Engineer: The surface our minibinder covers combines strands, neighbouring helices and loops of an Acetobacter Mor transcription activator domain-containing protein.

The target is: MTISAPHTISWLVDAVGDDVALQFLESCAGQRLTVPMKADGSRLASLYGEDVARAICARHGGLHWFVPTCKSWRVAHYARMGMTVNEMAQRAGITFQGVHALLKSGGGRPPRERSVDPRQPDLF

The starting binder is: QKLKKSKKLSDYEEDQAEEAFMERLDQALLYVRQNPDDPKTLRRLIKKAQSQFKRLAELIKGSKKFEKTLKEALDDFEEQLKEFARRLAKNQ

Here is the predicted structure of the unmutated complex.
């Protein structure tokens, strides 16, 4: 079963696959990273591997990056792995009821259509 | 009856709101990096992000961890755009 990644992480998933991207998020979700210009010899490469670092540097090199939490996407993957709701809640850092809500409403896919020019943000 | 909806977002709605806000900041940063515009556009993007944060903060009243995370991301976004604007002005 293919679980569609949100736009904030789909570029990483495309580069390194679901499993590696998921592991990275488990280490870094919600953290701010200072991304070097180049992956070669970087701490990012030593911590997360050269393919991960290369993808991150290509997209965010020289910027700070707040790593997305991607809770819906992660919970969908944990469910595919056969985890219990309690295990999913612990891994994603949310409540038992939050896991149920995410599984019921999310297929791991964010709204896509509604991206517009950044000069005209969509508000609720 | 307007008060009831604005007080509580479900866990799913909070996740979607956070994701949307972070996606907007990320897209704006990448857009500016790849398509350098005048400083007026940069200031406008900052003001729009601030407005979005303010709206989200009202909707998530009572979730201080969620509000803190968004505020930190907004502050970092503003600093990065200001740095980019300084580089553009200096190169001209």
């Amino acid at each position: 079963m293919t679980i569609s990644a949100p736009h904030t992480i789909s570029w990483l998933v495309d580069a390194v696959g679901d499993d590696v991207a998921l592991q990275f998020l488990e280490s870094c979700a919600g953290q701010r990273l200072t991304v070097p210009m180049k992956a070669d010899g970087s701490r990012l490469a030593s911590l997360y591997g050269e393919d991960v670092a290369r993808a991150i540097c290509a997209r965010h090199g020289g910027l700070h990056w707040f790593v997305p939490t991607c809770k819906s996407w992660r919970v969908a993957h944990y469910a595919r792995m056969g985890m219990t709701v309690n295990e999913m809640a612990q891994r994603a850092g949310i409540t038992f009821q939050g896991v149920h809500a995410l599984l019921k409403s999310g297929g791991g896919r964010p709204p896509r259509e509604r991206s517009v020019d950044p000069r005209q943000p969509d508000l609720f | 009856q307007k008060l009831k909806k604005s007080k509580k977002l479900s866990d799913y709605e909070e996740d979607q709101a956070e994701e949307a806000f972070m996606e907007r900041l990320d897209q704006a940063l990448l857009y500016v990096r790849q398509n350098p515009d005048d400083p007026k556009t940069l200031r406008r993007l900052i003001k729009k992000a601030q407005s979005q944060f303010k709206r989200l903060a009202e909707l998530i009243k009572g979730s201080k961890k969620f509000e803190k995370t968004l505020k930190e991301a907004l502050d970092d976004f503003e600093e990065q755009l200001k740095e980019f604007a300084r580089r553009l002005a200096k190169n001209q």

Analyst: All structures and outcomes here are computed, not measured, and reflect how a prediction model rates each interface. Each variant edits the reference, the best binder so far.

Engineer: What about Ala17Trp+Glu19Val? Ala17 has no steady contact, while Glu19 touches target Pro6 and hydrogen-bonds to Thr8.

Analyst: Predicted binding is reduced, and the binder cannot be placed reliably. Valine cannot make that hydrogen bond, but the bulky tryptophan could also be responsible.

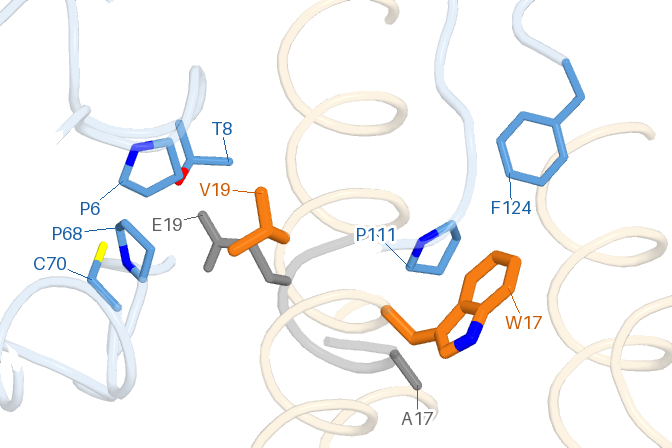
Ala17Trp+Glu19Val near target Pro6, Thr8 and Cys70, with old side chains gray, new ones orange and target residues blue. Each close-up shows one of several predicted models, with close polar atoms joined by dashes; the discussion ignores those that don't recur across predictions.

Engineer: And Leu30Phe? The leucine rests against target Arg59.

Analyst: It is predicted to destabilize the complex. No dependable binding arrangement emerges, so contacts cannot explain why.

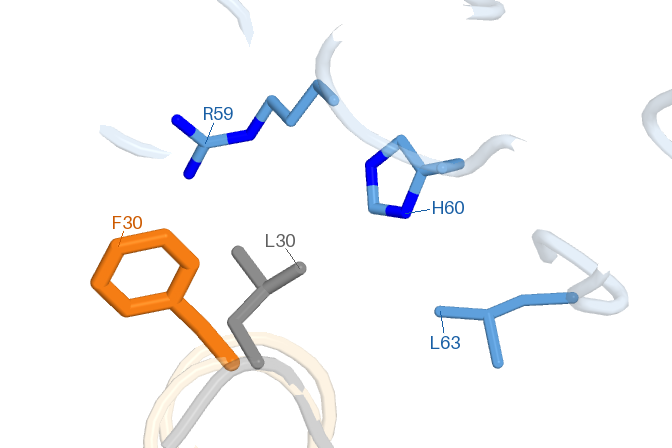
Leu30Phe laid onto the earlier pose, beside target Arg59, His60 and Leu63.

Engineer: Lys48Gln+Gln80Asn? Lys48 has no regular partner, while Gln80 touches target His64 and hydrogen-bonds to its backbone.

Analyst: Predicted binding is essentially unchanged, so the reference stays. Asn80 keeps that bond and touches target Leu63, and Gln48 reaches target Leu123. Hydrogen bonds lost elsewhere may offset these gains.

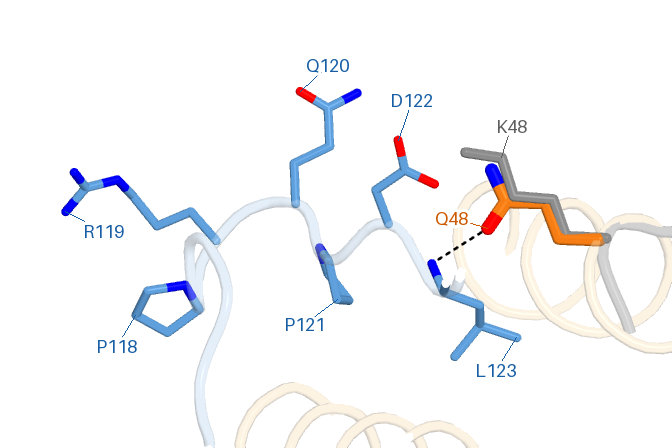
Lys48Gln beside target Pro118 through Leu123.

Engineer: What does Leu56Tyr do, at a position with no lasting target contact?

Analyst: It ranks about level and is dropped. Tyrosine finds no partner either, which probably explains it.

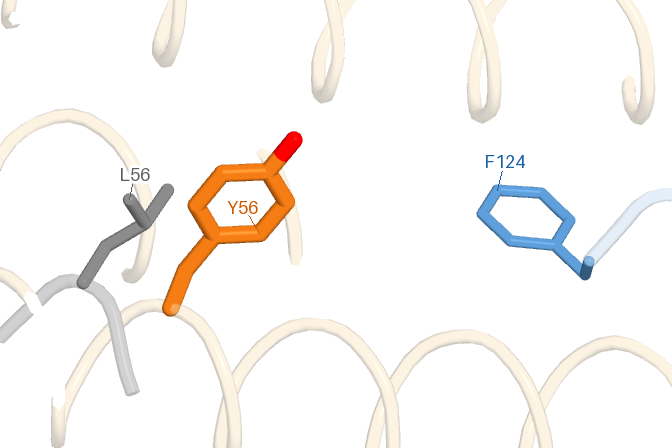
Leu56Tyr near target Phe124.

Engineer: Asp76Asn? The aspartate forms a salt bridge with target Arg32, hydrogen-bonds to His64 and touches Phe66.

Analyst: This is predicted to stabilize the complex greatly, and becomes the reference. Asn76 hydrogen-bonds to target Arg32 and the His64 backbone. Unlike aspartate, an amide can donate a hydrogen bond, which likely suits this strand. Binder Glu18, Glu19 and Lys65 also gain hydrogen bonds.

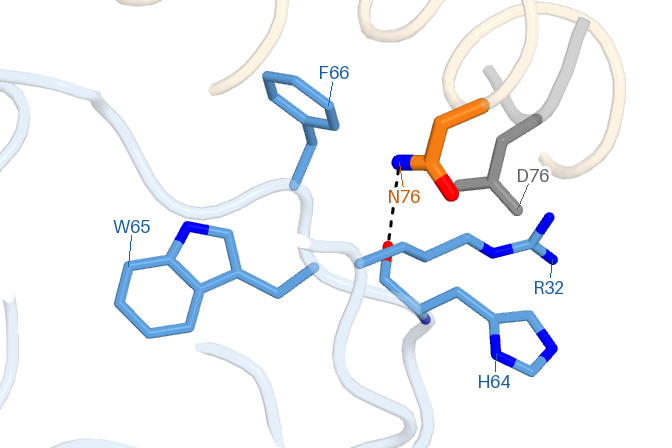
Asp76Asn among target Arg32, His64, Trp65 and Phe66.

Engineer: Gln16Tyr+Lys65Phe? Gln16 grazes target Ser72, Pro110 and Pro111, and Lys65 hydrogen-bonds to the backbone of target Gly93.

Analyst: Predicted binding is sharply reduced, with the binder's placement uncertain. Losing the lysine's bond or accommodating either ring could be the cause.

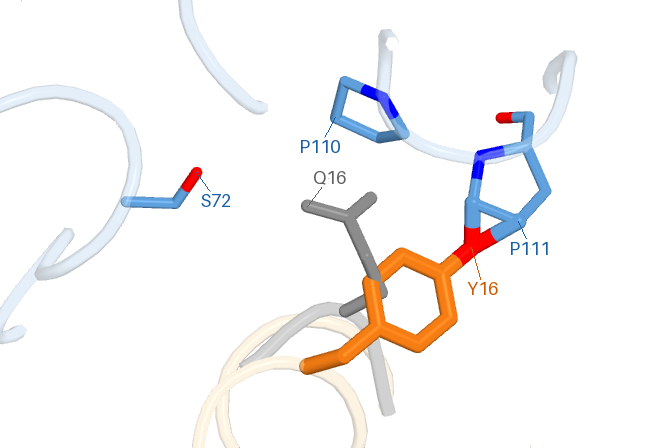
Gln16Tyr near target Ser72, Pro110 and Pro111.

Engineer: How about Glu72Phe+Phe84Thr? Glu72 lies against target Phe66, and Phe84 brushes target Leu63.

Analyst: It ranks far lower and has no reliable docked position. A ring at 72 might crowd the strand, or threonine might remove useful hydrophobic bulk.

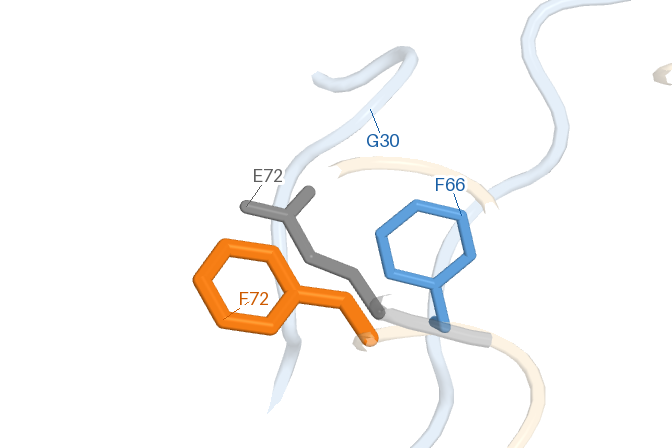
Glu72Phe beside target Gly30 and Phe66.

Engineer: Lys2Phe+Phe66Tyr? Lys2, in a loop, has no steady partner, and the binder's own Phe66 just reaches target Lys71.

Analyst: The pair is predicted to impair binding. Contacts stay the same and leave the loss unexplained.

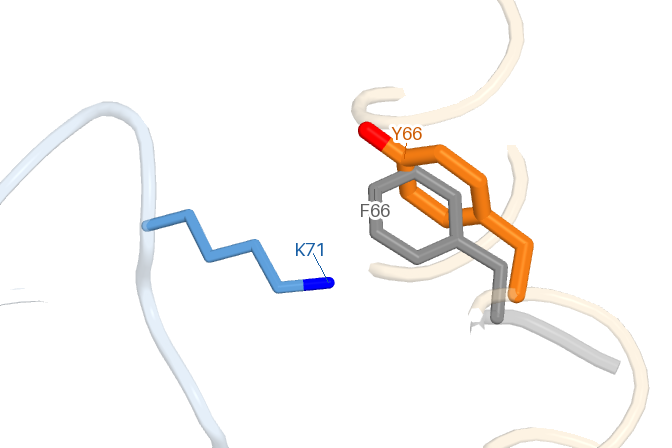
Binder Phe66Tyr near target Lys71.

Engineer: Phe21Met+Gln80Met? Phe21 makes no consistent contact, while Gln80 now touches target Leu63 and still bonds to the His64 backbone.

Analyst: This is predicted to destabilize the complex severely, and no trustworthy pose remains. Methionine lacks the amide that bonds to the strand, though the edit at 21 might also disturb the binder's fold.

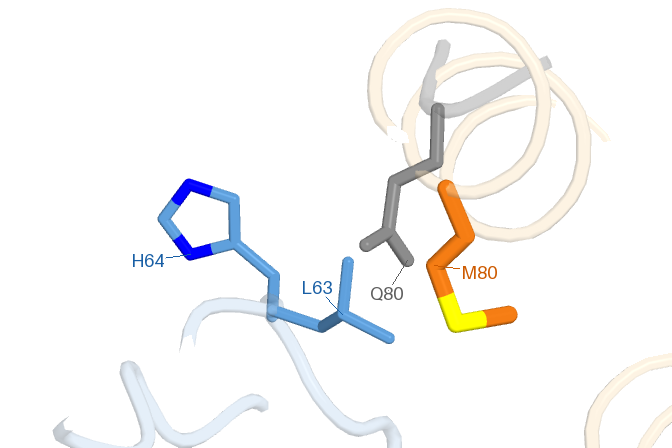
Gln80Met beside target Leu63 and His64.

Engineer: Tyr31Glu+Glu79Asp? Tyr31 lies along target Arg119, Gln120 and Pro121, and Glu79 forms a salt bridge with target Arg32.

Analyst: Predicted binding is much reduced. Neither new residue holds a contact. Glutamate probably cannot replace the ring's broad surface, and aspartate may be too short for the bridge.

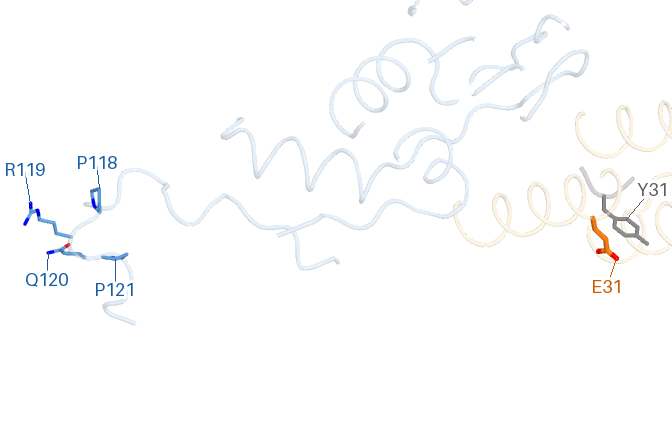
Tyr31Glu beside target Pro118 through Pro121.

Engineer: And Asp38Pro, in a binder loop without steady target contact?

Analyst: Predicted binding is about the same, so the reference stands. The loop apparently tolerates a rigid proline, away from the interface.

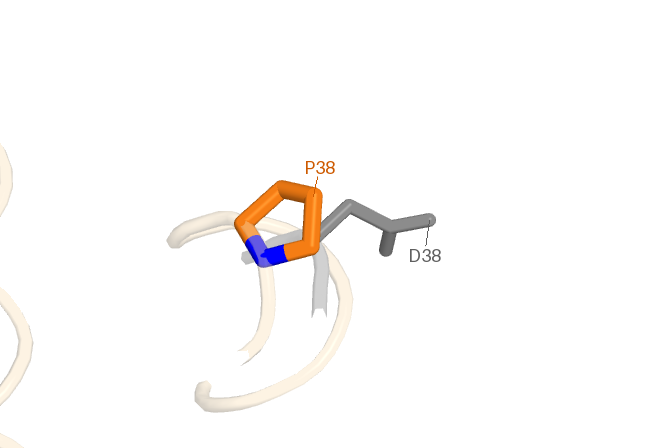
Asp38Pro, with no target residue close enough to draw.

Engineer: What about Gln80Asn alone? The glutamine contacts target Leu63 and His64, including that backbone bond.

Analyst: It ranks higher and is carried forward. The shorter amide keeps the bond, binder Asn76 reaches target Trp65, and binder Arg87 bonds to the backbone of target Gly62, although some contacts around target Arg59 disappear. The helix may fit the strand more closely. The earlier neutral result included Lys48Gln and lacked Asn76, so context seems to matter.

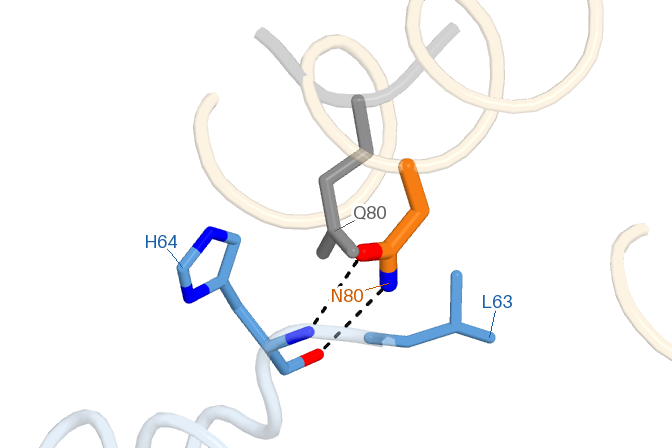
Gln80Asn beside target Leu63 and His64.

Engineer: Leu29Ser+Glu83Ala? Leu29 sits against target Leu63, which Glu83 only skims.

Analyst: It is predicted to impair binding. Neither smaller residue keeps a contact, and binder Arg87 loses its bond. Lost hydrophobic cover on target Leu63 is a plausible cause.

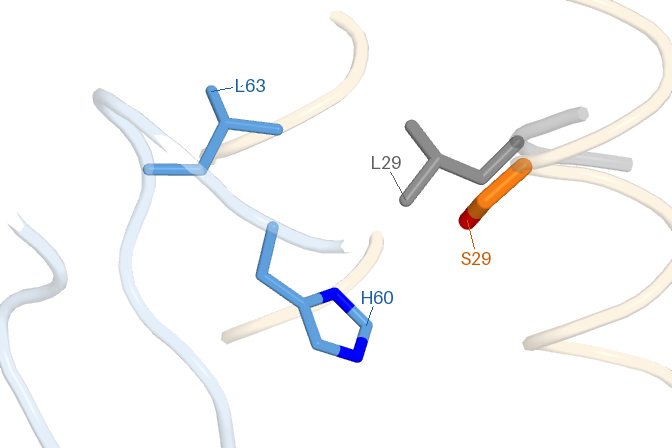
Leu29Ser near target His60 and Leu63.

Engineer: Glu18Gln+Arg33Tyr? Glu18 hydrogen-bonds to target Thr69, and Arg33 to the backbone of target Arg59.

Analyst: This variant ranks far lower. Gln18 keeps its bond, while Tyr33 loses the backbone bond and settles on target Leu63, which binder Phe84 leaves. Either that rearrangement or the missing charge at 18 could matter.

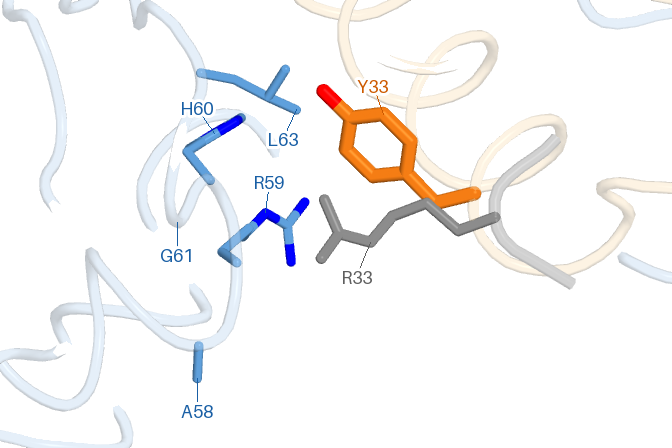
Arg33Tyr near target Arg59, Gly61 and Leu63.

Engineer: Asp11Ala+Asp26Glu? Asp11 touches target Gly98, and Asp26 now only grazes target His7, Thr8 and Arg59.

Analyst: Predicted binding is improved, and both edits join the reference. Ala11 meets target Leu102, while Glu26 forms a salt bridge with target Arg59 and touches His60. The extra length likely restores a bridge the starting design had, though alanine may contribute too.

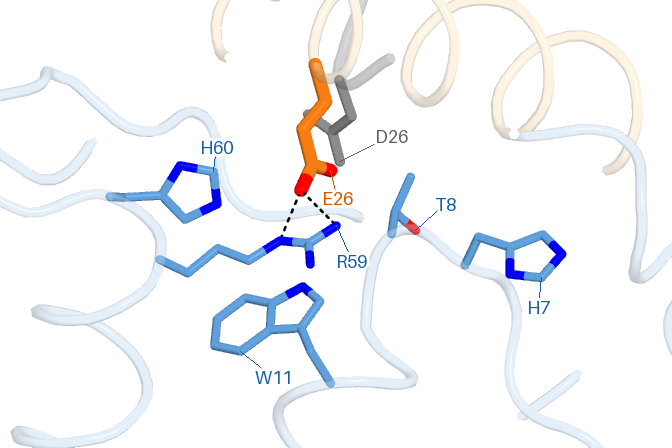
Asp26Glu among target His7, Thr8, Arg59 and His60.

Engineer: Glu19Gln+Met22Lys? Glu19 touches target Pro6 and bonds to Thr8 and the Cys70 backbone, while Met22 covers target Phe66 and Pro68.

Analyst: Together they are predicted to impair binding strongly. Gln19 keeps only the bond to target Thr8. Lys22 retains methionine's neighbours, but puts a charge on a nonpolar patch. Either could be costly, and packing on target Leu63 and Trp65 also suffers.

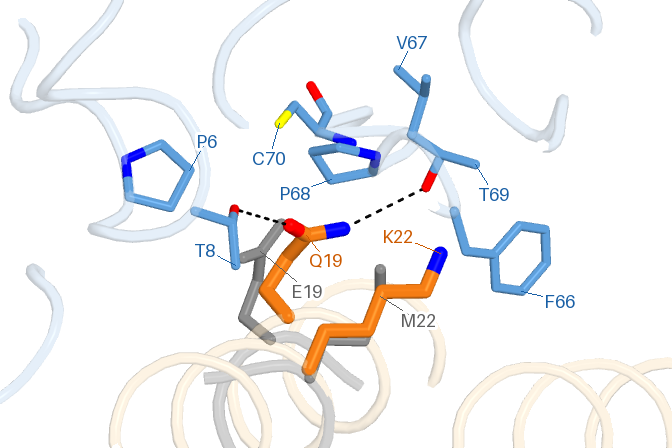
Glu19Gln+Met22Lys near target Thr8, Phe66, Pro68 and Cys70.

Engineer: Gln27Asn? The glutamine leans on target Val116.

Analyst: It ranks about equal and is not kept. Asn27 merely brushes target His7, suggesting the old contact contributes little.

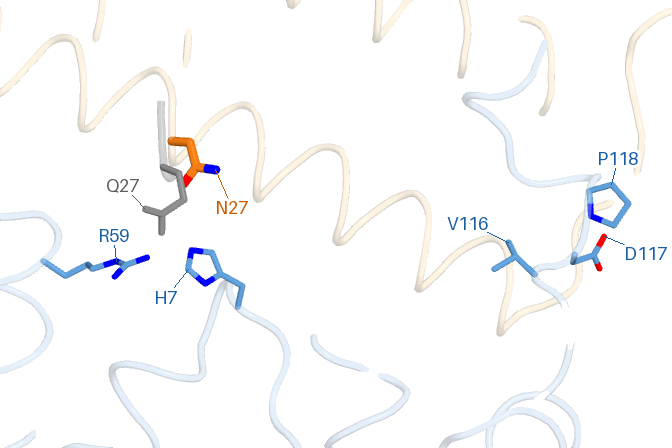
Gln27Asn near target His7 and Val116.

Engineer: Leu30Phe+Leu42Ile? Leu30 now hardly reaches target Arg59, and Leu42 has no stable target contact.

Analyst: The pair is predicted to stabilize the complex and becomes the reference. Phe30 lies against target Arg59 and His60, whose flat groups plausibly suit a ring, while Ile42 finds no partner. Leu30Phe alone ranks lower in the starting binder, so any benefit presumably depends on the intervening edits or on Ile42.

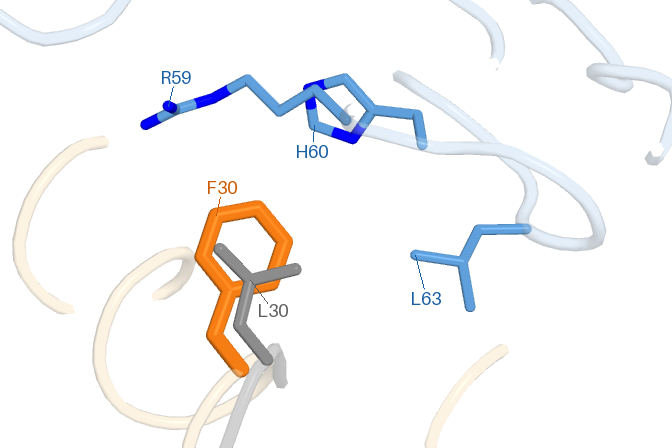
Leu30Phe beside target Arg59, His60 and Leu63.

Engineer: Which design is best overall?

Analyst: The one carrying Asp11Ala+Asp26Glu+Leu30Phe+Leu42Ile+Asp76Asn+Gln80Asn. It ranks far higher than the start, with a confidently predicted interface.

Its sequence is: QKLKKSKKLSAYEEDQAEEAFMERLEQALFYVRQNPDDPKTIRRLIKKAQSQFKRLAELIKGSKKFEKTLKEALDNFEENLKEFARRLAKNQ

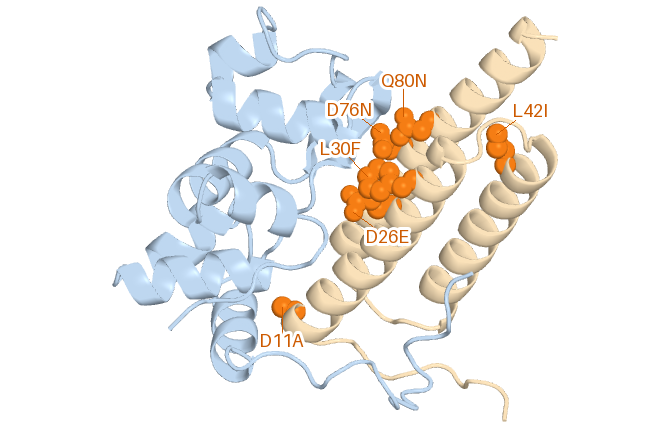
The final complex, with the target pale blue, the binder pale orange and side chains that differ from the start as orange spheres.

Engineer: What does this target want from a binder?

Analyst: The predictions most clearly favor short, neutral amides at binder positions 76 and 80, both hydrogen-bonding to the backbone of target His64. Each is supported by a single edit, Asn80 with Asn76 already present.

Other preferences come mostly from paired edits and are less certain. The predictions favor glutamates at binder 26 and 79, long enough to reach target Arg59 and Arg32, and at 18 and 19, facing target Thr69 and Thr8. They favor nonpolar cover, with binder Met22 on target Phe66 and Pro68, and binder Leu29 and Phe84 on target Leu63. Binder Arg33 and Lys65 supply further hydrogen bonds to the target's backbone, and a ring at 30 fits only in the later context.

They disfavor variants that remove those backbone bonds, shorten the acid at 79, or put polar or charged side chains on the nonpolar patches. Lone edits away from the interface leave predicted binding about the same.